# Mutating a minibinder against an Imm8 family immunity protein

The target was an Imm8 family immunity protein from Bacillales.

Target sequence: MVELKALTIINEEWGEGEDDFIVFLQIDIGEITIDAPSDLFTINVVSPRRLSKILKESEIEIGHGYFIMNDFNFSIIERKILRIIEISQNKSYEKSICILSKYFRNTNE

Starting binder sequence: SSELVERLEELLAKVREMLEAGRNDEEVRQYLNELSQVKMDIRASGIPLTEELYAKFEEIDELYDEFQKMRRRSQ

The predicted pose of the binder on its target:
């Protein structure tokens, strides 16, 4: 069983107005009963306008490692992360991390 | 433990003071991230989540949002 150990904002970029942002988060996930180093994941939280700007440069994105939302709201982001963790649970720690890597970007890759 | 809750209250007071002073620098972000860490430590510790403690957790989210508003305005 895995749980969220920490959720941290690493940096952010805001454009002109409330609808142009990218916020980079680190997600620390580890085993519930073990005081051991967490596995580290990242996510970019982007607005649709910022994503459009990114696509102007990259032309295509796989979409892995992105949360897309109209308005920045930390509580909504945290709740979504907690839901993803819940559906990613496996009795094998390694399998849980593997499943989570489909949603979040694993920093060990 | 009361140690974790005391740290939470200390950090909340510090971040409130920094934001009220108009700060939006890296130090503010680091305290907010430490707040988030302490919140997660409290959840893992088995401390009962009283209405008072839950309200403090909600305040962390509000402080993050306020910080991002200030970052936006400075960019």
């Amino acid at each position: 069983m895995v749980e969220l150990k920490a959720l941290t904002i690493i940096n952010e970029e805001w454009g002109e107005g409330e609808d142009d942002f990218i916020v980079f988060l680190q997600i620390d996930i580890g085993e519930i009963t073990i005081d051991a180093p967490s596995d580290l994941f990242t996510i970019n939280v982007v607005s649709p306008r910022r994503l459009s700007k990114i696509l102007k440069e990259s032309e295509i994105e796989i979409g892995h490692g992105y949360f897309i939302m109209n308005d920045f709201n930390f509580s909504i982001i945290e709740r979504k992360i907690l839901r993803i963790i819940e559906i990613s649970q496996n009795k094998s720690y390694e399998k849980s991390i593997c499943i989570l890597s489909k949603y979040f970007r694993n920093t060990n890759e | 433990s009361s140690e974790l809750v005391e740290r939470l209250e200390e950090l909340l007071a510090k971040v409130r003071e920094m934001l009220e002073a108009g700060r939006n620098d890296e130090e503010v972000r680091q305290y907010l991230n430490e707040l988030s860490q302490v919140k997660m430590d409290i959840r893992a510790s088995g401390i009962p989540l009283t209405e008072e403690l839950y309200a403090k957790f909600e305040e962390i989210d509000e402080l993050y949002d306020e910080f991002q508003k200030m970052r936006r305005r400075s960019q």

All structures and binding outcomes described here were predicted by computation, and none was measured.

## Arg29→Leu and Gln68→Asp

In the starting binder, the first baseline, Arg29 on helix 2 lay against target Ile9 and Ile10 and formed a salt bridge with Glu12. Gln68 on helix 3 hydrogen-bonded to target Glu12 and Trp14 and touched Phe72.

The candidate ranked far worse and had no reliable pose. Removing a positive charge and adding a negative one near target Glu12 may both have hurt.

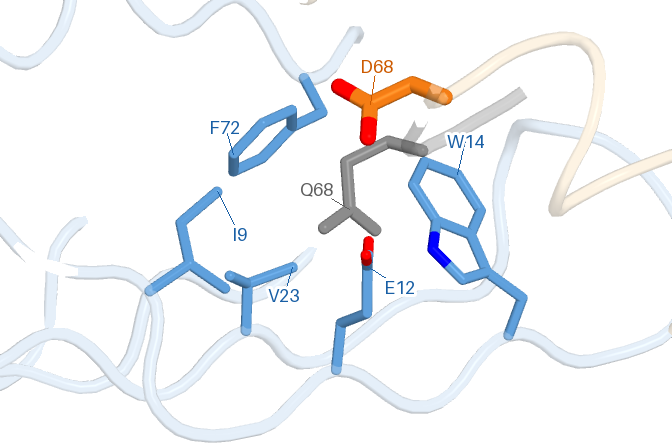
Gln68→Asp near target Glu12, Trp14 and Phe72, with the old side chain gray, the new one orange and target residues blue. These views use one predicted model apiece and draw its polar contacts as dashes; the text counts only contacts that most of the models share.

## Asn33→Ile and Gln75→Pro

Binder Asn33, on helix 2, touched target Thr8 and hydrogen-bonded to the Ile9 backbone. Gln75, at the binder's tip, rested on target Trp14 and bonded to its backbone.

The calculation strongly disfavored this pair, and its placement was uncertain. Neither new side chain can form hydrogen bonds, a possible cause.

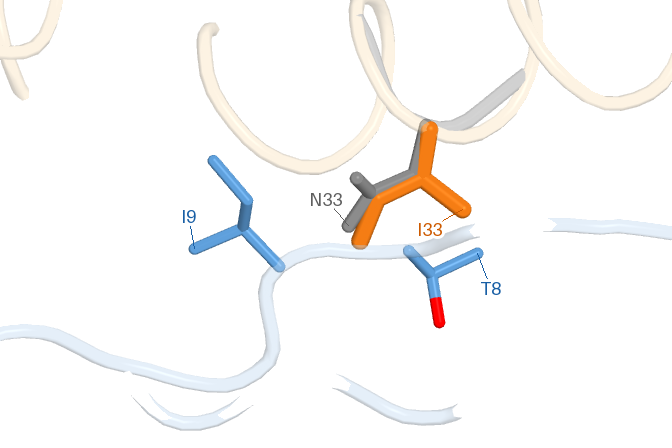
Asn33→Ile beside target Thr8 and Ile9, with the variant laid onto the earlier pose.

## Lys39→His and Arg43→Lys

Both binder residues reached from helix 2 to form salt bridges with target Glu78.

The predicted effect was negative, and no dependable pose emerged. Histidine is mostly uncharged and lysine is shorter than arginine, so the charge pairing may have weakened.

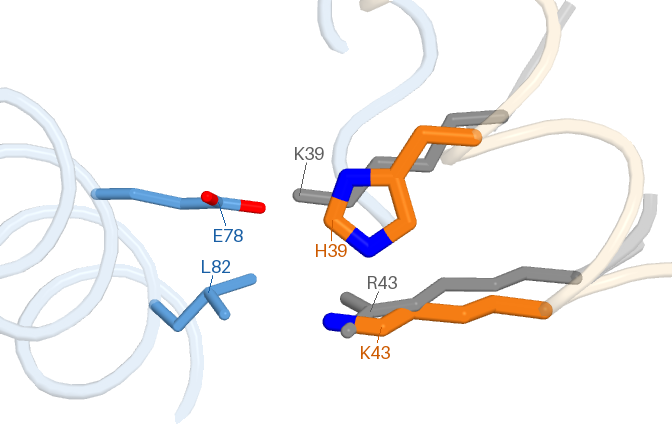
Lys39→His and Arg43→Lys near target Glu78 and Leu82.

## Met40→Ala and Asp65→Ser

Binder Met40, on helix 2, packed against target Leu4 and Lys5. Asp65, on helix 3, hydrogen-bonded to the backbone of target Phe74.

This candidate ranked worse and could not be placed with confidence. Both replacements were shorter and perhaps fell short of their partners.

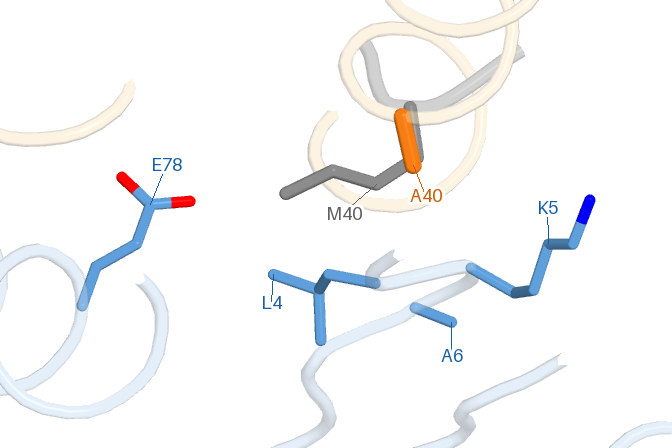
Met40→Ala near target Leu4, Lys5 and Ala6.

## Arg72→Met

Late in helix 3, binder Arg72 lay on target Trp14 and formed a salt bridge with Glu18.

The mutation was heavily disfavored, leaving no trustworthy pose. Methionine has length but no charge, suggesting that the salt bridge helped hold this arrangement.

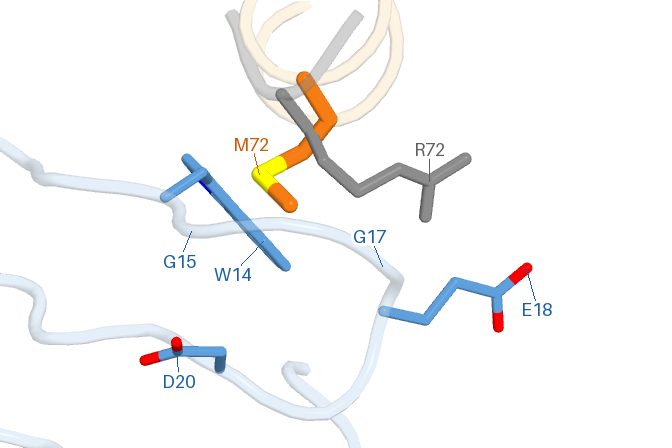
Arg72→Met near target Trp14 and Glu18, with the variant laid onto the earlier pose.

## Met40→Trp and Arg72→Tyr

Aromatic residues replaced binder Met40, which touched target Leu4 and Lys5, and Arg72, which touched target Trp14 and Glu18.

The ranking was about unchanged, so the baseline stayed. The binder adopted a different pose, with Trp40 covering target Leu4 through Leu7 and hydrogen-bonding to Glu78, and Tyr72 bonding to target Asp71. These contacts may have offset the lost salt bridge.

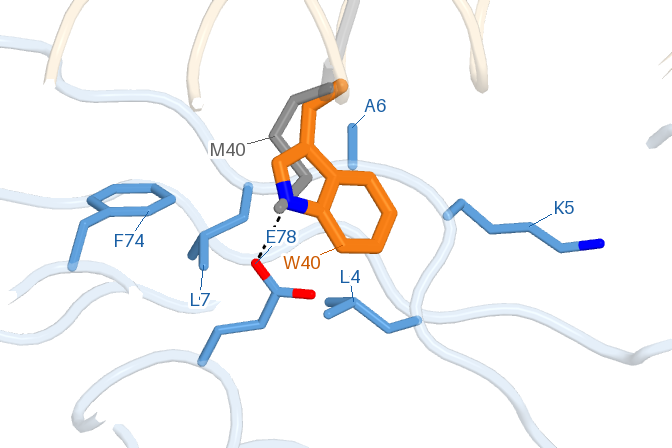
Met40→Trp near target Leu4 through Leu7 and Glu78, with the old binder laid onto the new pose.

## Asp65→Asn and Gln68→Met

Binder Asp65 bonded to the target's Phe74 backbone, while Gln68 sat against target Glu12, Trp14 and Phe72, hydrogen-bonding to the first two.

The calculation favored this candidate, which became the baseline. Asn65 kept the backbone bond, and Met68 gave up the hydrogen bonds but extended the packing to target Val23. A nonpolar chain in this largely hydrophobic patch, or one fewer negative charge facing an acidic target, could explain the gain.

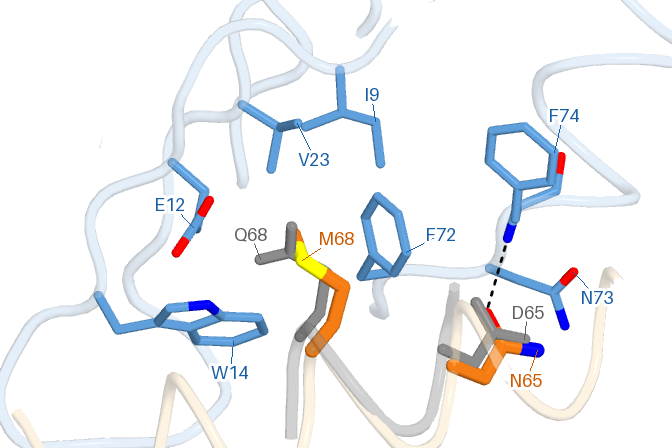
Asp65→Asn and Gln68→Met near target Trp14, Val23, Phe72 and Phe74.

## Arg29→Asp and Gln75→His

Binder Arg29 paired with target Glu12 beside Ile9 and Ile10, and Gln75 contacted target Trp14.

The predicted effect was strongly negative, with no credible pose. Aspartate could repel target Glu12. Both candidates lacking Arg29 fared badly, although each carried a second mutation.

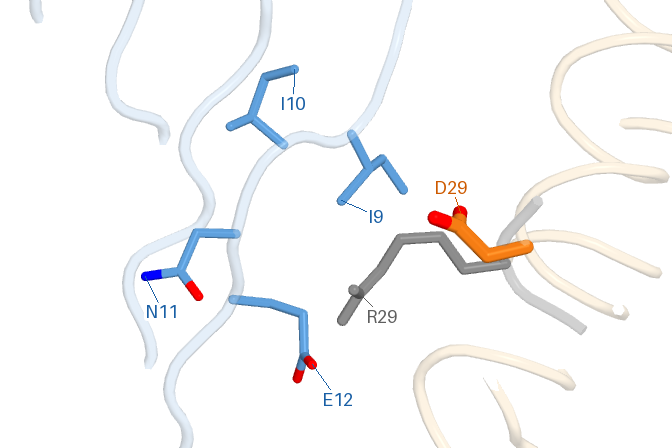
Arg29→Asp near target Ile9, Ile10 and Glu12.

## Arg71→Glu and Gln75→Glu

Binder Arg71, on helix 3, formed another salt bridge with target Glu12, while Gln75 lay on target Trp14.

The candidate ranked worse. Glu71 still touched target Glu12, now placing like charges together, and Glu75 left Trp14 and only grazed target Gly15. Repulsion and lost packing probably shared the cost.

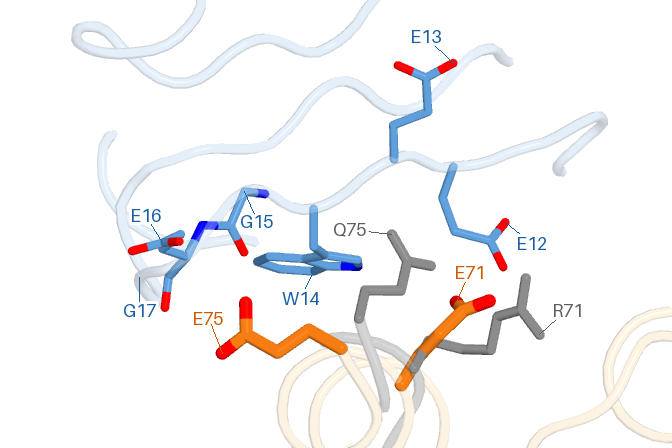
Arg71→Glu and Gln75→Glu near target Glu12, Trp14 and Gly15.

## Ser36→Asn and Tyr64→Ile

Binder Ser36, on helix 2, hydrogen-bonded to the backbone of target Leu7. Tyr64, on helix 3, packed against target Ile9 and Phe74.

This pair ranked far better and was carried forward. Asn36 kept the backbone bond and also reached target Phe74, while Ile64 met target Phe72 and Phe74. Binder Asn33 gained packing with target Ile9, as did Gln37 and Met40 with target Ala6, although Met68 lost target Trp14. The smaller residue at 64 may have let helix 2 settle closer, but neither mutation was tested alone.

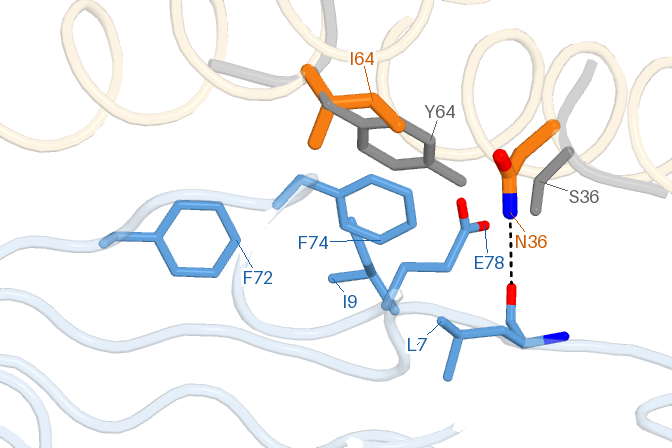
Ser36→Asn and Tyr64→Ile near target Leu7, Ile9, Phe72 and Phe74.

## Asn36→His and Asn65→Gln

Binder Asn36 bonded to the target's Leu7 backbone and touched Phe74, whose backbone bonded to binder Asn65.

The predicted effect was neutral, and the baseline was retained. His36 exchanged the backbone bond for one to target Glu78, and Gln65 bonded to the backbones of target Phe72 and Phe74. Helix 3 gained packing, but helix 2 lost its contacts with target Ala6 and the Arg43 salt bridge. Gains and losses apparently cancelled.

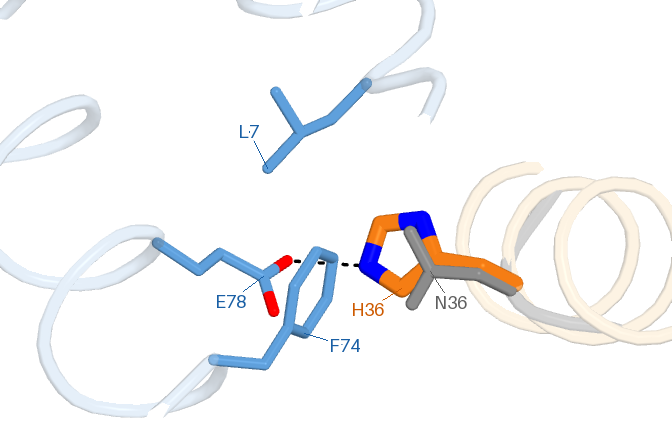
Asn36→His near target Leu7, Phe74 and Glu78.

## Met40→Ile

In the baseline, binder Met40 now lay against target Leu4, Ala6 and Leu7.

Isoleucine was favored and entered the baseline. It kept those contacts and added target Lys5. Its branched, less flexible side chain probably fitted this stretch of strand more snugly.

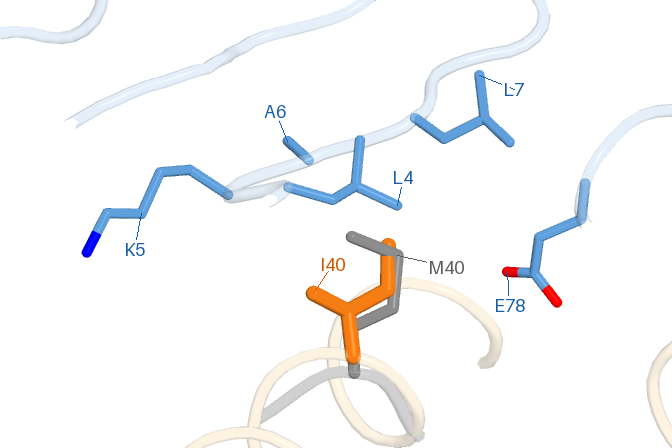
Met40→Ile against target Leu4, Lys5, Ala6 and Leu7.

## Arg71→Lys

Binder Arg71 contributed its salt bridge to target Glu12.

The calculation showed no clear preference, so arginine stayed. Lys71 preserved the bridge and packed against target Glu12, which binder Phe67 now also touched. Either positive side chain seemed adequate.

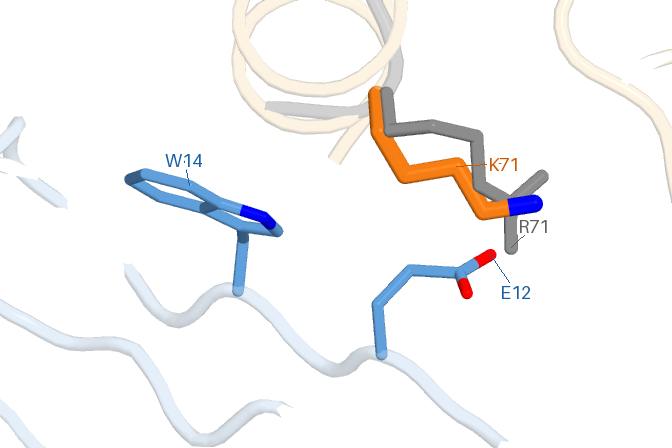
Arg71→Lys near target Glu12 and Trp14.

## Glu3→Pro and Leu35→Ala

Neither binder Glu3, on helix 1, nor Leu35, on helix 2, contacted the target consistently.

The candidate ranked about level and was not adopted. The replacements made no lasting contacts either, which likely explains the indifference, although binder Ile64 now touched target Ile9.

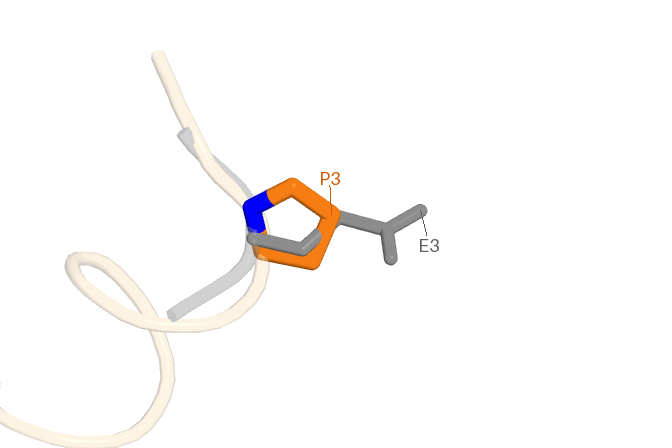
Glu3→Pro, with no target residue near enough to be drawn.

## Lys39→Phe

Binder Lys39 formed a salt bridge with target Glu78, alongside Arg43.

The calculation disfavored phenylalanine. The ring touched target Glu78 but could not pair with its charge, and the Arg43 bridge vanished too. Binder Asp61 and Ile64 lost packing with target Phe74 and Phe72, respectively. The positive charge thus appeared to steady neighboring contacts as well.

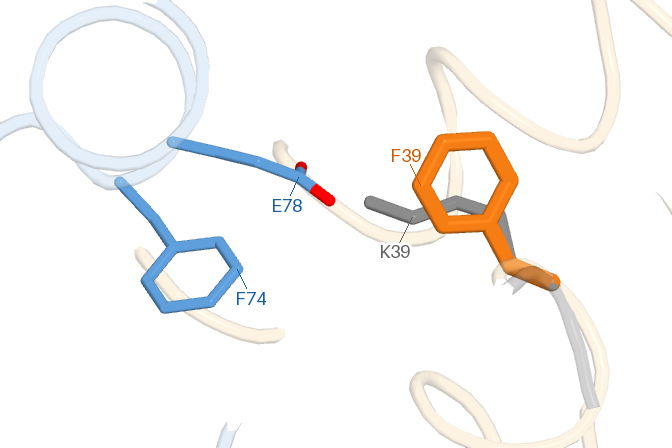
Lys39→Phe near target Phe74 and Glu78.

## Arg71→Lys and Ser74→Ala

Binder Arg71 paired with target Glu12, whereas binder Ser74, at the end of helix 3, had no persistent partner.

The ranking hardly moved, and the baseline stood. Lys71 kept the salt bridge and touched target Trp14, while Ala74 made no consistent contact. As with lysine alone, preserving the charge seemed sufficient.

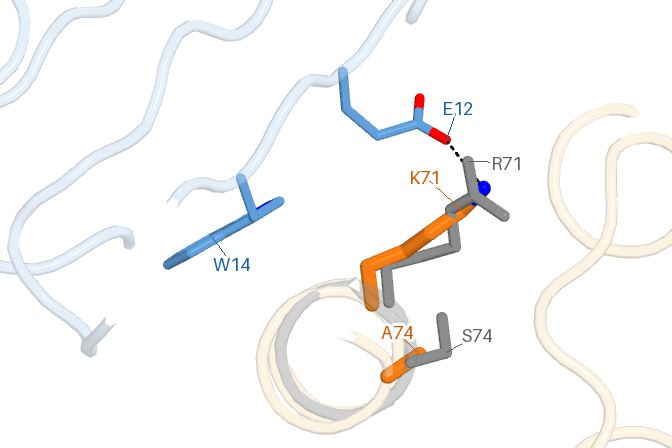
Arg71→Lys and Ser74→Ala, shown with target Glu12 and Trp14.

## The resulting design

The best design carried Ser36→Asn, Met40→Ile, Tyr64→Ile, Asp65→Asn and Gln68→Met. It ranked far better than the starting binder, and its interface was predicted with confidence.

Final binder sequence: SSELVERLEELLAKVREMLEAGRNDEEVRQYLNELNQVKIDIRASGIPLTEELYAKFEEIDELINEFMKMRRRSQ

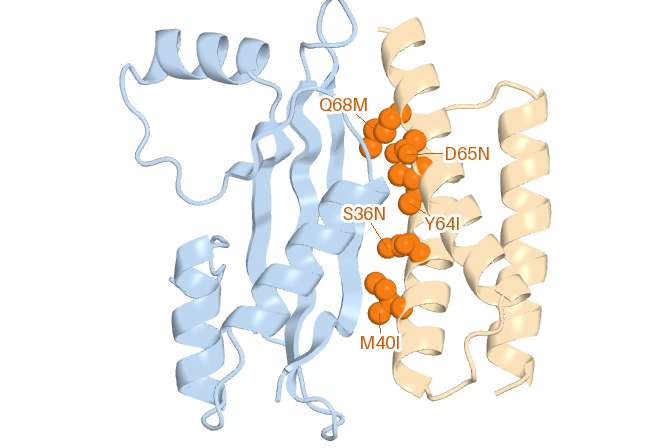
The final complex, with the target pale blue, the binder pale orange and the mutated side chains as orange spheres.

## What this target wants from a binder

The predictions favored a nonpolar center: binder Ile40 against target Leu4 through Leu7, Ile64 against target Phe72 and Phe74, and Met68 among target Ile9, Trp14, Val23 and Phe72. Of these, only Ile40 was tested alone. Around them, the favored design placed amide side chains at binder positions 33, 36, 37 and 65 to hydrogen-bond with the target backbone, and kept Gln75 on target Trp14.

The predictions also favored positive charges facing the target's glutamates: binder Arg29 and either arginine or lysine at 71 for Glu12, Lys39 and Arg43 for Glu78, and Arg72 for Glu18. They argued against nonpolar replacements at 39 or 72 and, on the weaker evidence of paired mutations, against acidic residues near target Glu12, shortening positions 40 and 65, or giving up backbone hydrogen bonds without replacing them.